Engineer: The target is a universal stress protein from Eubacteriales: MFKKILVPVDGSEASRLAVKTAARMAEKFGAEVMLFHVMQLPSPTEMFETFSGKLGEIYYQVKDRIARFGSRVLEDALKDCEGFKVIFKEKAVWGEPAREIIQEAAEGRYDLVVMGSRGWDDVDEWLLGSISQRVVRRCKCPVLVVR

The starting minibinder is: MKTIIEVLTPDGTILLINLHEDLADEDGYYTFAYVSEDGKVYEYRFSAKTGKLTVEVIDDGNVSEAVAKVFDDD

Predicted complex (target, then binder):
């Protein structure tokens, strides 16, 4: 049924559920799973307002922290996958999360995106967070949102 | 235009699935699957024409109706 599954991860409880759901599906269907994390820098305006002064040094500190967080998110997601007989791959990219997820799904020819309903930045009581809402609307392959 | 459906699975998980018009089979049905925590495979079959959703538990052979909320994307 499915052969390549894209699983966006951000370390939230919702993304953990998505990882486990995708792992179960991949094991049953003989699919491979791509664990996909998008590292997002604050806008230049946000960086200036937050870190006035030595912007160049602060920029690299912020970038380094975001990259280290991304590595931990992927490591934790792989730990959630222990025990499944599934090929797991991992990838981290810089960019805007919804855009990068939509682009990866198309370019990598994934059969399914499995994602959580909400991420770290979502403060609404909506069924879908802003990232998942955009992915569901724009993505060309099936998107399964779990909660 | 996409059809979006919301399904409550027997194990209490809520699925939201976008269905492209191009993914319908020749009879106008969409098929998708879910695997629960206990390892049971649920195969869902949705008709955009009738709005009906059916579910089969693989290895059980039983088919029953299921409830879906249907949304259209502009």

Analyst: All structures and outcomes here are computed by a prediction model rather than measured, so real binding may differ.

Engineer: What does N18R+S36Y do to the starting binder, our reference?

Analyst: It ranks far lower, with no reliable bound arrangement. In the reference, binder N18 hydrogen-bonds to the backbone of target V136 and V143, while binder S36 uses its backbone to bond with target R24. A long, charged arginine probably cannot reproduce the short amide's bonds, though the bulky tyrosine may also contribute.

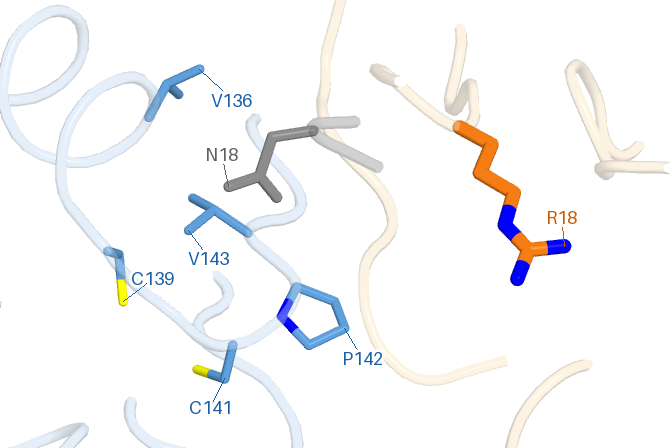
N18R overlaid on the reference pose near target V136 and V143, with the old side chain gray, the new orange and the target blue. In every panel, a dashed line is a polar contact in that particular model; the text goes by what most predictions agree on, which may be fewer bonds.

Engineer: How about I17F+H20N?

Analyst: That candidate comes out behind in the prediction. Binder F17 rests against target L144, as the isoleucine does. Binder H20, in a loop, lies against target K140 and hydrogen-bonds to the C139 backbone, whereas asparagine only grazes C139. Losing the ring's contacts is a plausible cause, but the changes are not separated.

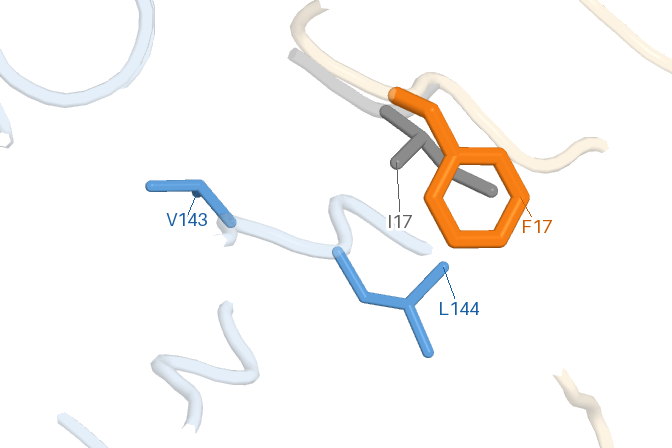
I17F beside target V143 and L144.

Engineer: And L16T+I17Y, both in the binder's second strand?

Analyst: Predicted affinity decreases sharply, and the model cannot place the binder with confidence. Binder L16 pairs its backbone with target V145 and lays its side chain against L128, while binder I17 meets target L144. Both changes bring hydroxyls to these oily contacts, and threonine also shortens the reach, so either could be responsible.

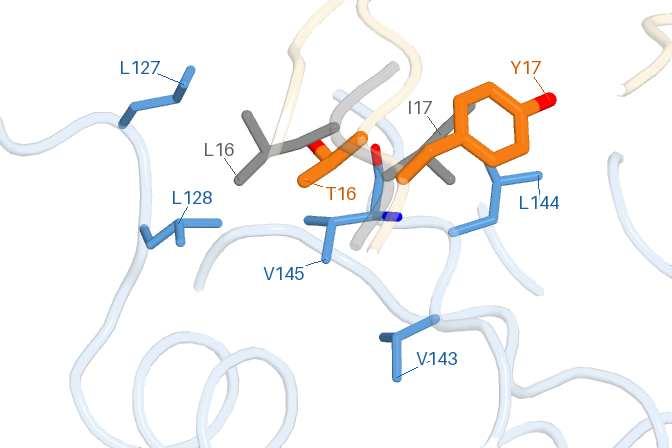
L16T+I17Y overlaid on the reference pose near target L128, L144 and V145.

Engineer: What happens with K2R+T13V?

Analyst: It ranks much lower, and its placement is uncertain. Binder K2, in the first strand, hydrogen-bonds to the backbone of target V136 and R137; binder T13 only brushes target V146 and R147. Arginine keeps the charge, but its broad, flat tip may not fit where lysine's amine does. An effect of the valine cannot be excluded.

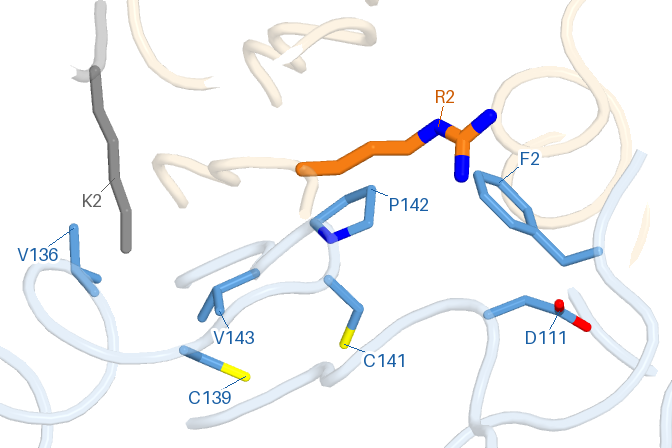
K2R overlaid on the reference pose near target V136, C139 and V143.

Engineer: What about E6F alone?

Analyst: It is predicted to weaken binding greatly, leaving no dependable complex. Binder E6, also in the first strand, makes only glancing contact with target L127, so lost contacts hardly explain this. The ring might crowd that region.

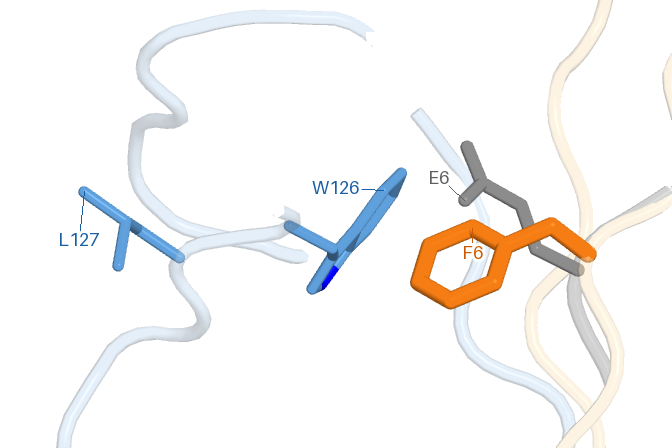
E6F near target W126 and L127.

Engineer: And E6Y?

Analyst: This too falls far behind in the prediction, without a trustworthy pose. Adding a hydroxyl to the ring does not help, suggesting that aromatic bulk or the loss of charge is the difficulty near target L127.

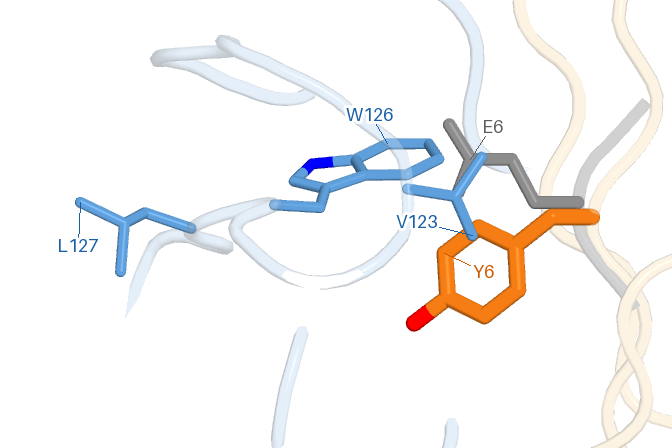
E6Y near target V123, W126 and L127.

Engineer: How does L23F fare?

Analyst: It ranks about level with the reference. In its loop, binder L23 touches target P142, and phenylalanine extends that contact to K140 and C141. Meanwhile, binder Y34 loses its hydrogen bond to target R24, which may offset the added surface.

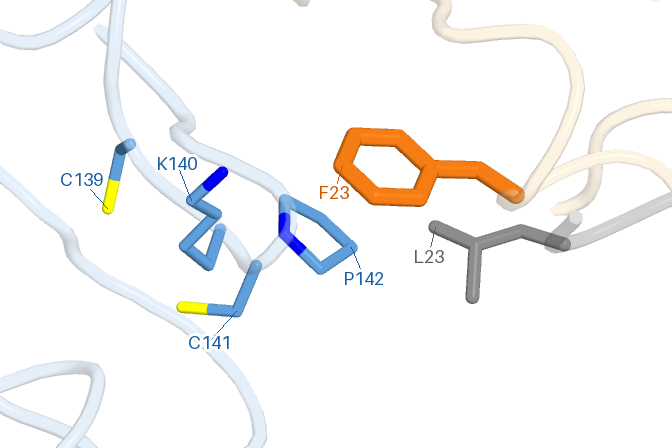
L23F beside target K140, C141 and P142.

Engineer: What does L16R do?

Analyst: It is expected to hurt badly, and no convincing bound structure emerges. This single change puts a positive charge where binder L16 meets target L128, beside the backbone pairing with V145. That hydrophobic setting probably cannot compensate a partly buried charge.

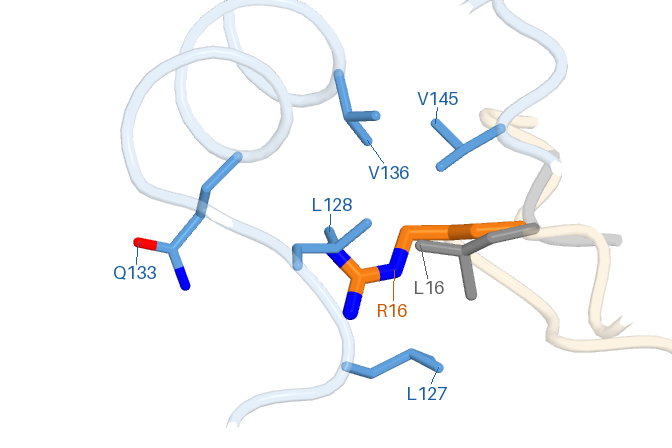
L16R overlaid on the reference pose near target L128, V136 and V145.

Engineer: And H20S+E37D, both in binder loops?

Analyst: Predicted affinity decreases. Binder S20 loses the histidine's hold on target C139 and K140, while binder D37 skims target R24 just as the glutamate does. Binder N18 gains a bond to the target C141 backbone, but binder G39 loses one to target K28. Both candidates that shrink H20 fall behind, hinting that its ring matters, though each carries a second change.

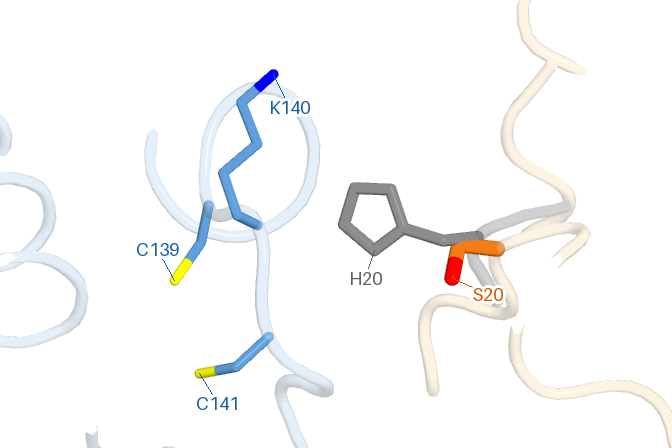
H20S near target C139, K140 and C141.

Engineer: What about I17W+A33P?

Analyst: The ranking is essentially unchanged. Binder W17 still meets target L144, and binder P33, in the third strand, adds target F2 to the alanine's contact with F29. Binder F71 picks up target L127, but binder N18 loses its bond to target V136. Position 17 apparently can hold a large ring, at least in this pairing. The starting design remains the reference.

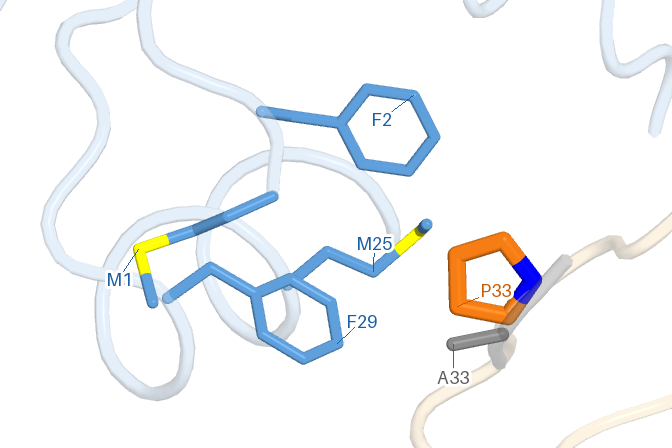
A33P near target F2, M25 and F29.

Engineer: How does L16Y+F32M do?

Analyst: It ranks higher and becomes the reference. Binder Y16 keeps the contact with target L128 and the backbone pairing with V145, and now also leans against V145. Binder F32 has no consistent target contact, whereas M32 settles against target F2, L112 and L144, perhaps because a flexible chain can follow that hydrophobic patch better than a rigid ring.

Binder I17 lets go of target L144, and binder N18 trades its bond to the target V136 backbone for one to C141. Both new side chains add nonpolar contact, so neither can be credited alone.

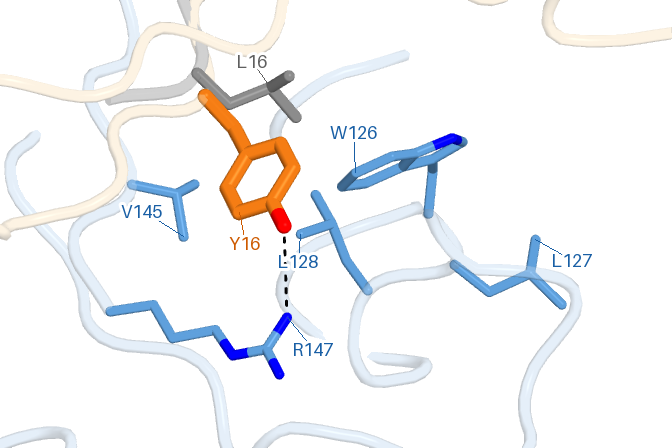
L16Y near target L128, V145 and R147.

Engineer: With those carried forward, what does V41Y do?

Analyst: Predicted affinity stays about the same. From the fourth strand, binder Y41 contacts target K28 and F29, as valine does. Binder K2, L15 and I17 gain contacts with target R137, V146 and L144 respectively, but binder V35 leaves target F29 and binder N18 loses its backbone pairing with target V143. The ring seems to redistribute contact without improving it.

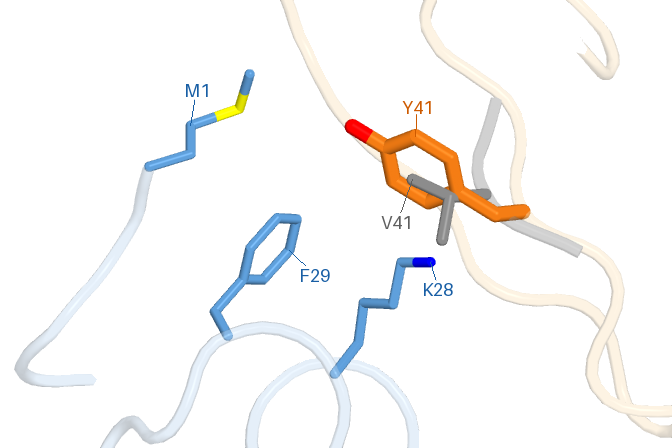
V41Y beside target K28 and F29.

Engineer: And N18M?

Analyst: It comes out far behind in the prediction. Binder N18 nestles among target V136, P142 and V143, hydrogen-bonds to the backbone of C141 and V143, and pairs its own backbone with V143. Methionine retains only the V136 contact, and a new touch between binder K2 and target R137 does not compensate. Together with the arginine candidate, this suggests the site needs a compact amide to satisfy the target's backbone.

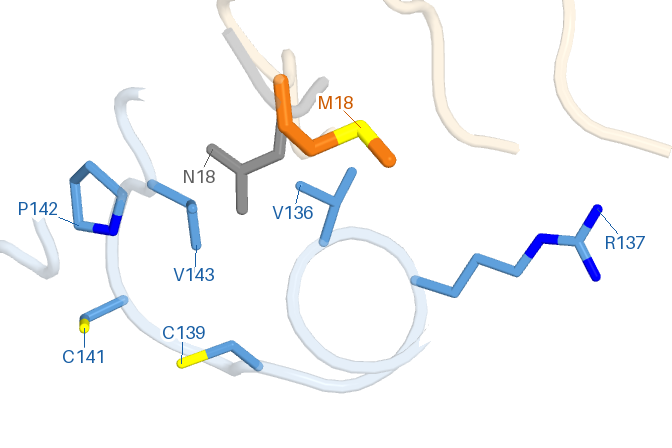
N18M near target V136, C141, P142 and V143.

Engineer: What happens with E6Q?

Analyst: It is expected neither to help nor to hurt. In this reference, binder E6 rests against target W126, while glutamine makes no lasting contact. That contact and the charge both look dispensable, so bulk is the likelier problem with the aromatics, although those sit in the earlier background.

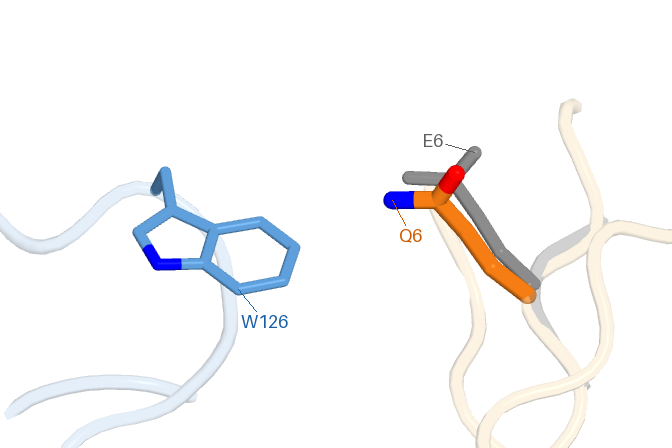
E6Q near target W126.

Engineer: How about E21P?

Analyst: It is predicted to strengthen binding and becomes the new reference. Neither glutamate nor proline at this binder loop position engages the target consistently, but nearby binder N18 gains a hydrogen bond to the target C139 backbone. Proline restricts backbone motion and may steady the loop that follows N18, though the contacts do not establish this.

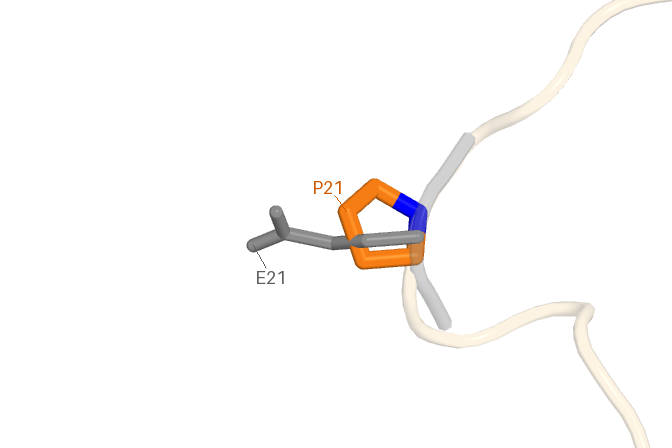
E21P, with no target residue close enough to be drawn.

Engineer: Building on that, what about L15V+D73E?

Analyst: That candidate ranks lower. Binder V15 still touches target L144, as the leucine does, and at position 73 a faint contact with target R137 gives way to an equally faint one with L127. Binder E43 reaches target M1, but binder I14 no longer rests against target R147. The shorter valine may loosen the second strand's fit, though the glutamate could also contribute.

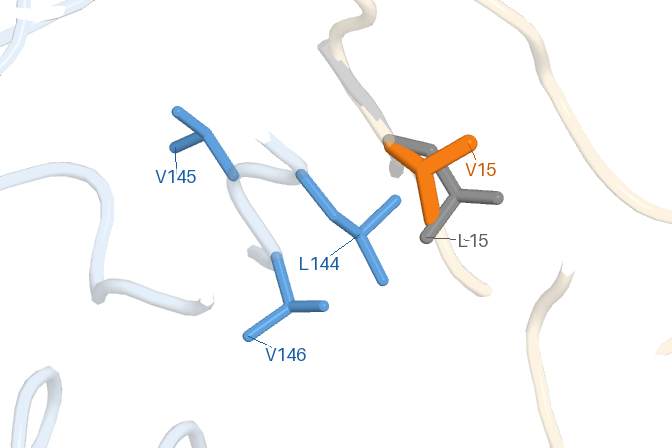
L15V beside target L144, V145 and V146.

Engineer: And D59E?

Analyst: It makes no real difference to the ranking. This binder loop residue stays clear of the target in both forms, and the change keeps the charge while adding just a methylene.

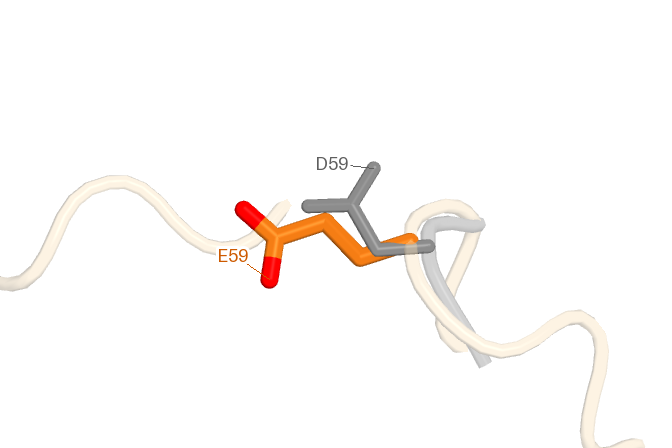
D59E, with no target residue near enough to show.

Engineer: What does Y16V+S36D do?

Analyst: It is expected to hurt. Binder V16 keeps the tyrosine's contacts with target L128 and V145, backbone pairing included, and binder D36 keeps the backbone bond to target R24. The contacts therefore offer no clear explanation, although valine presumably covers less hydrophobic surface.

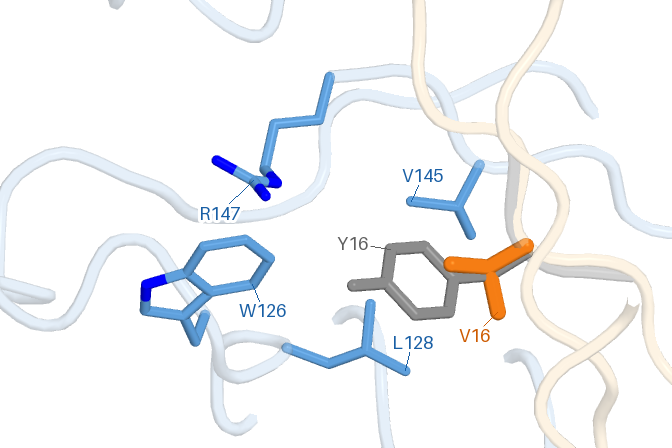
Y16V near target L128, V145 and R147.

Engineer: And I14W+S36D?

Analyst: It comes out roughly even in the prediction. Like isoleucine, binder W14 lies against target R147 and pairs with its backbone, while binder D36 again bonds to target R24. Backbone bonds can survive very different side chains. Since S36D appears in both candidates, Y16V is the likelier cause of the previous decline, unless tryptophan masks a cost here.

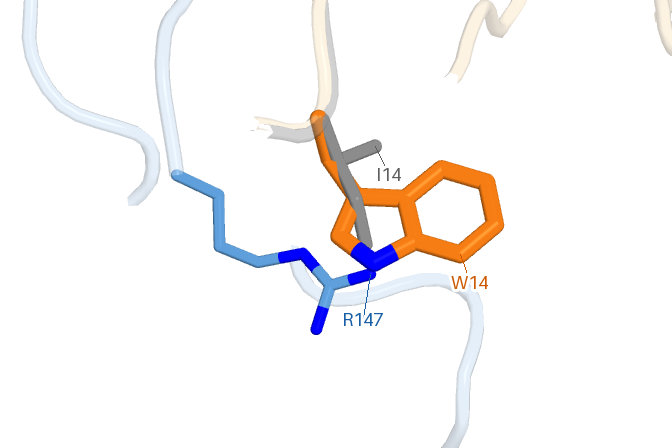
I14W beside target R147.

Engineer: Which design is best overall?

Analyst: The one carrying L16Y+E21P+F32M, which ranks far higher than the start and has a confidently predicted interface.

Its sequence is: MKTIIEVLTPDGTILYINLHPDLADEDGYYTMAYVSEDGKVYEYRFSAKTGKLTVEVIDDGNVSEAVAKVFDDD

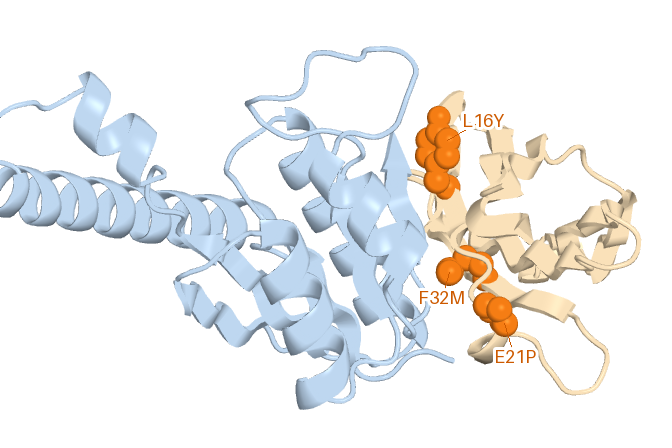
The final complex, with the target pale blue, the binder pale orange and side chains differing from the start as orange spheres.

Engineer: So what does this target want from a binder?

Analyst: The predictions favor a strand that pairs with the target's last strand, through binder I14, Y16 and N18 opposite target R147, V145 and V143. Position 18 appears to need asparagine, which also bonds to the target's C139 and C141 backbone. Position 16 suits a large, uncharged side chain against target L128 and V145, while 14 seems to accept isoleucine or tryptophan. Histidine at 20 beside target K140 and proline at 21 are favored in the following loop.

The modelled interface also rests on nonpolar contact: binder L15 against target L144, M32 against target F2, L112 and L144, and V35 and V41 against the target helix bearing K28 and F29. The backbone of binder V35, S36 and G39 adds hydrogen bonds to target R24 and K28.

The predictions argue most clearly against methionine at binder position 18, arginine at 16 and phenylalanine or tyrosine at 6. Less certainly, since the evidence comes from paired changes, they discourage arginine at 2 or 18 and smaller side chains at 15, 16 and 20. Extra bulk at 23 or 41 brings no predicted gain.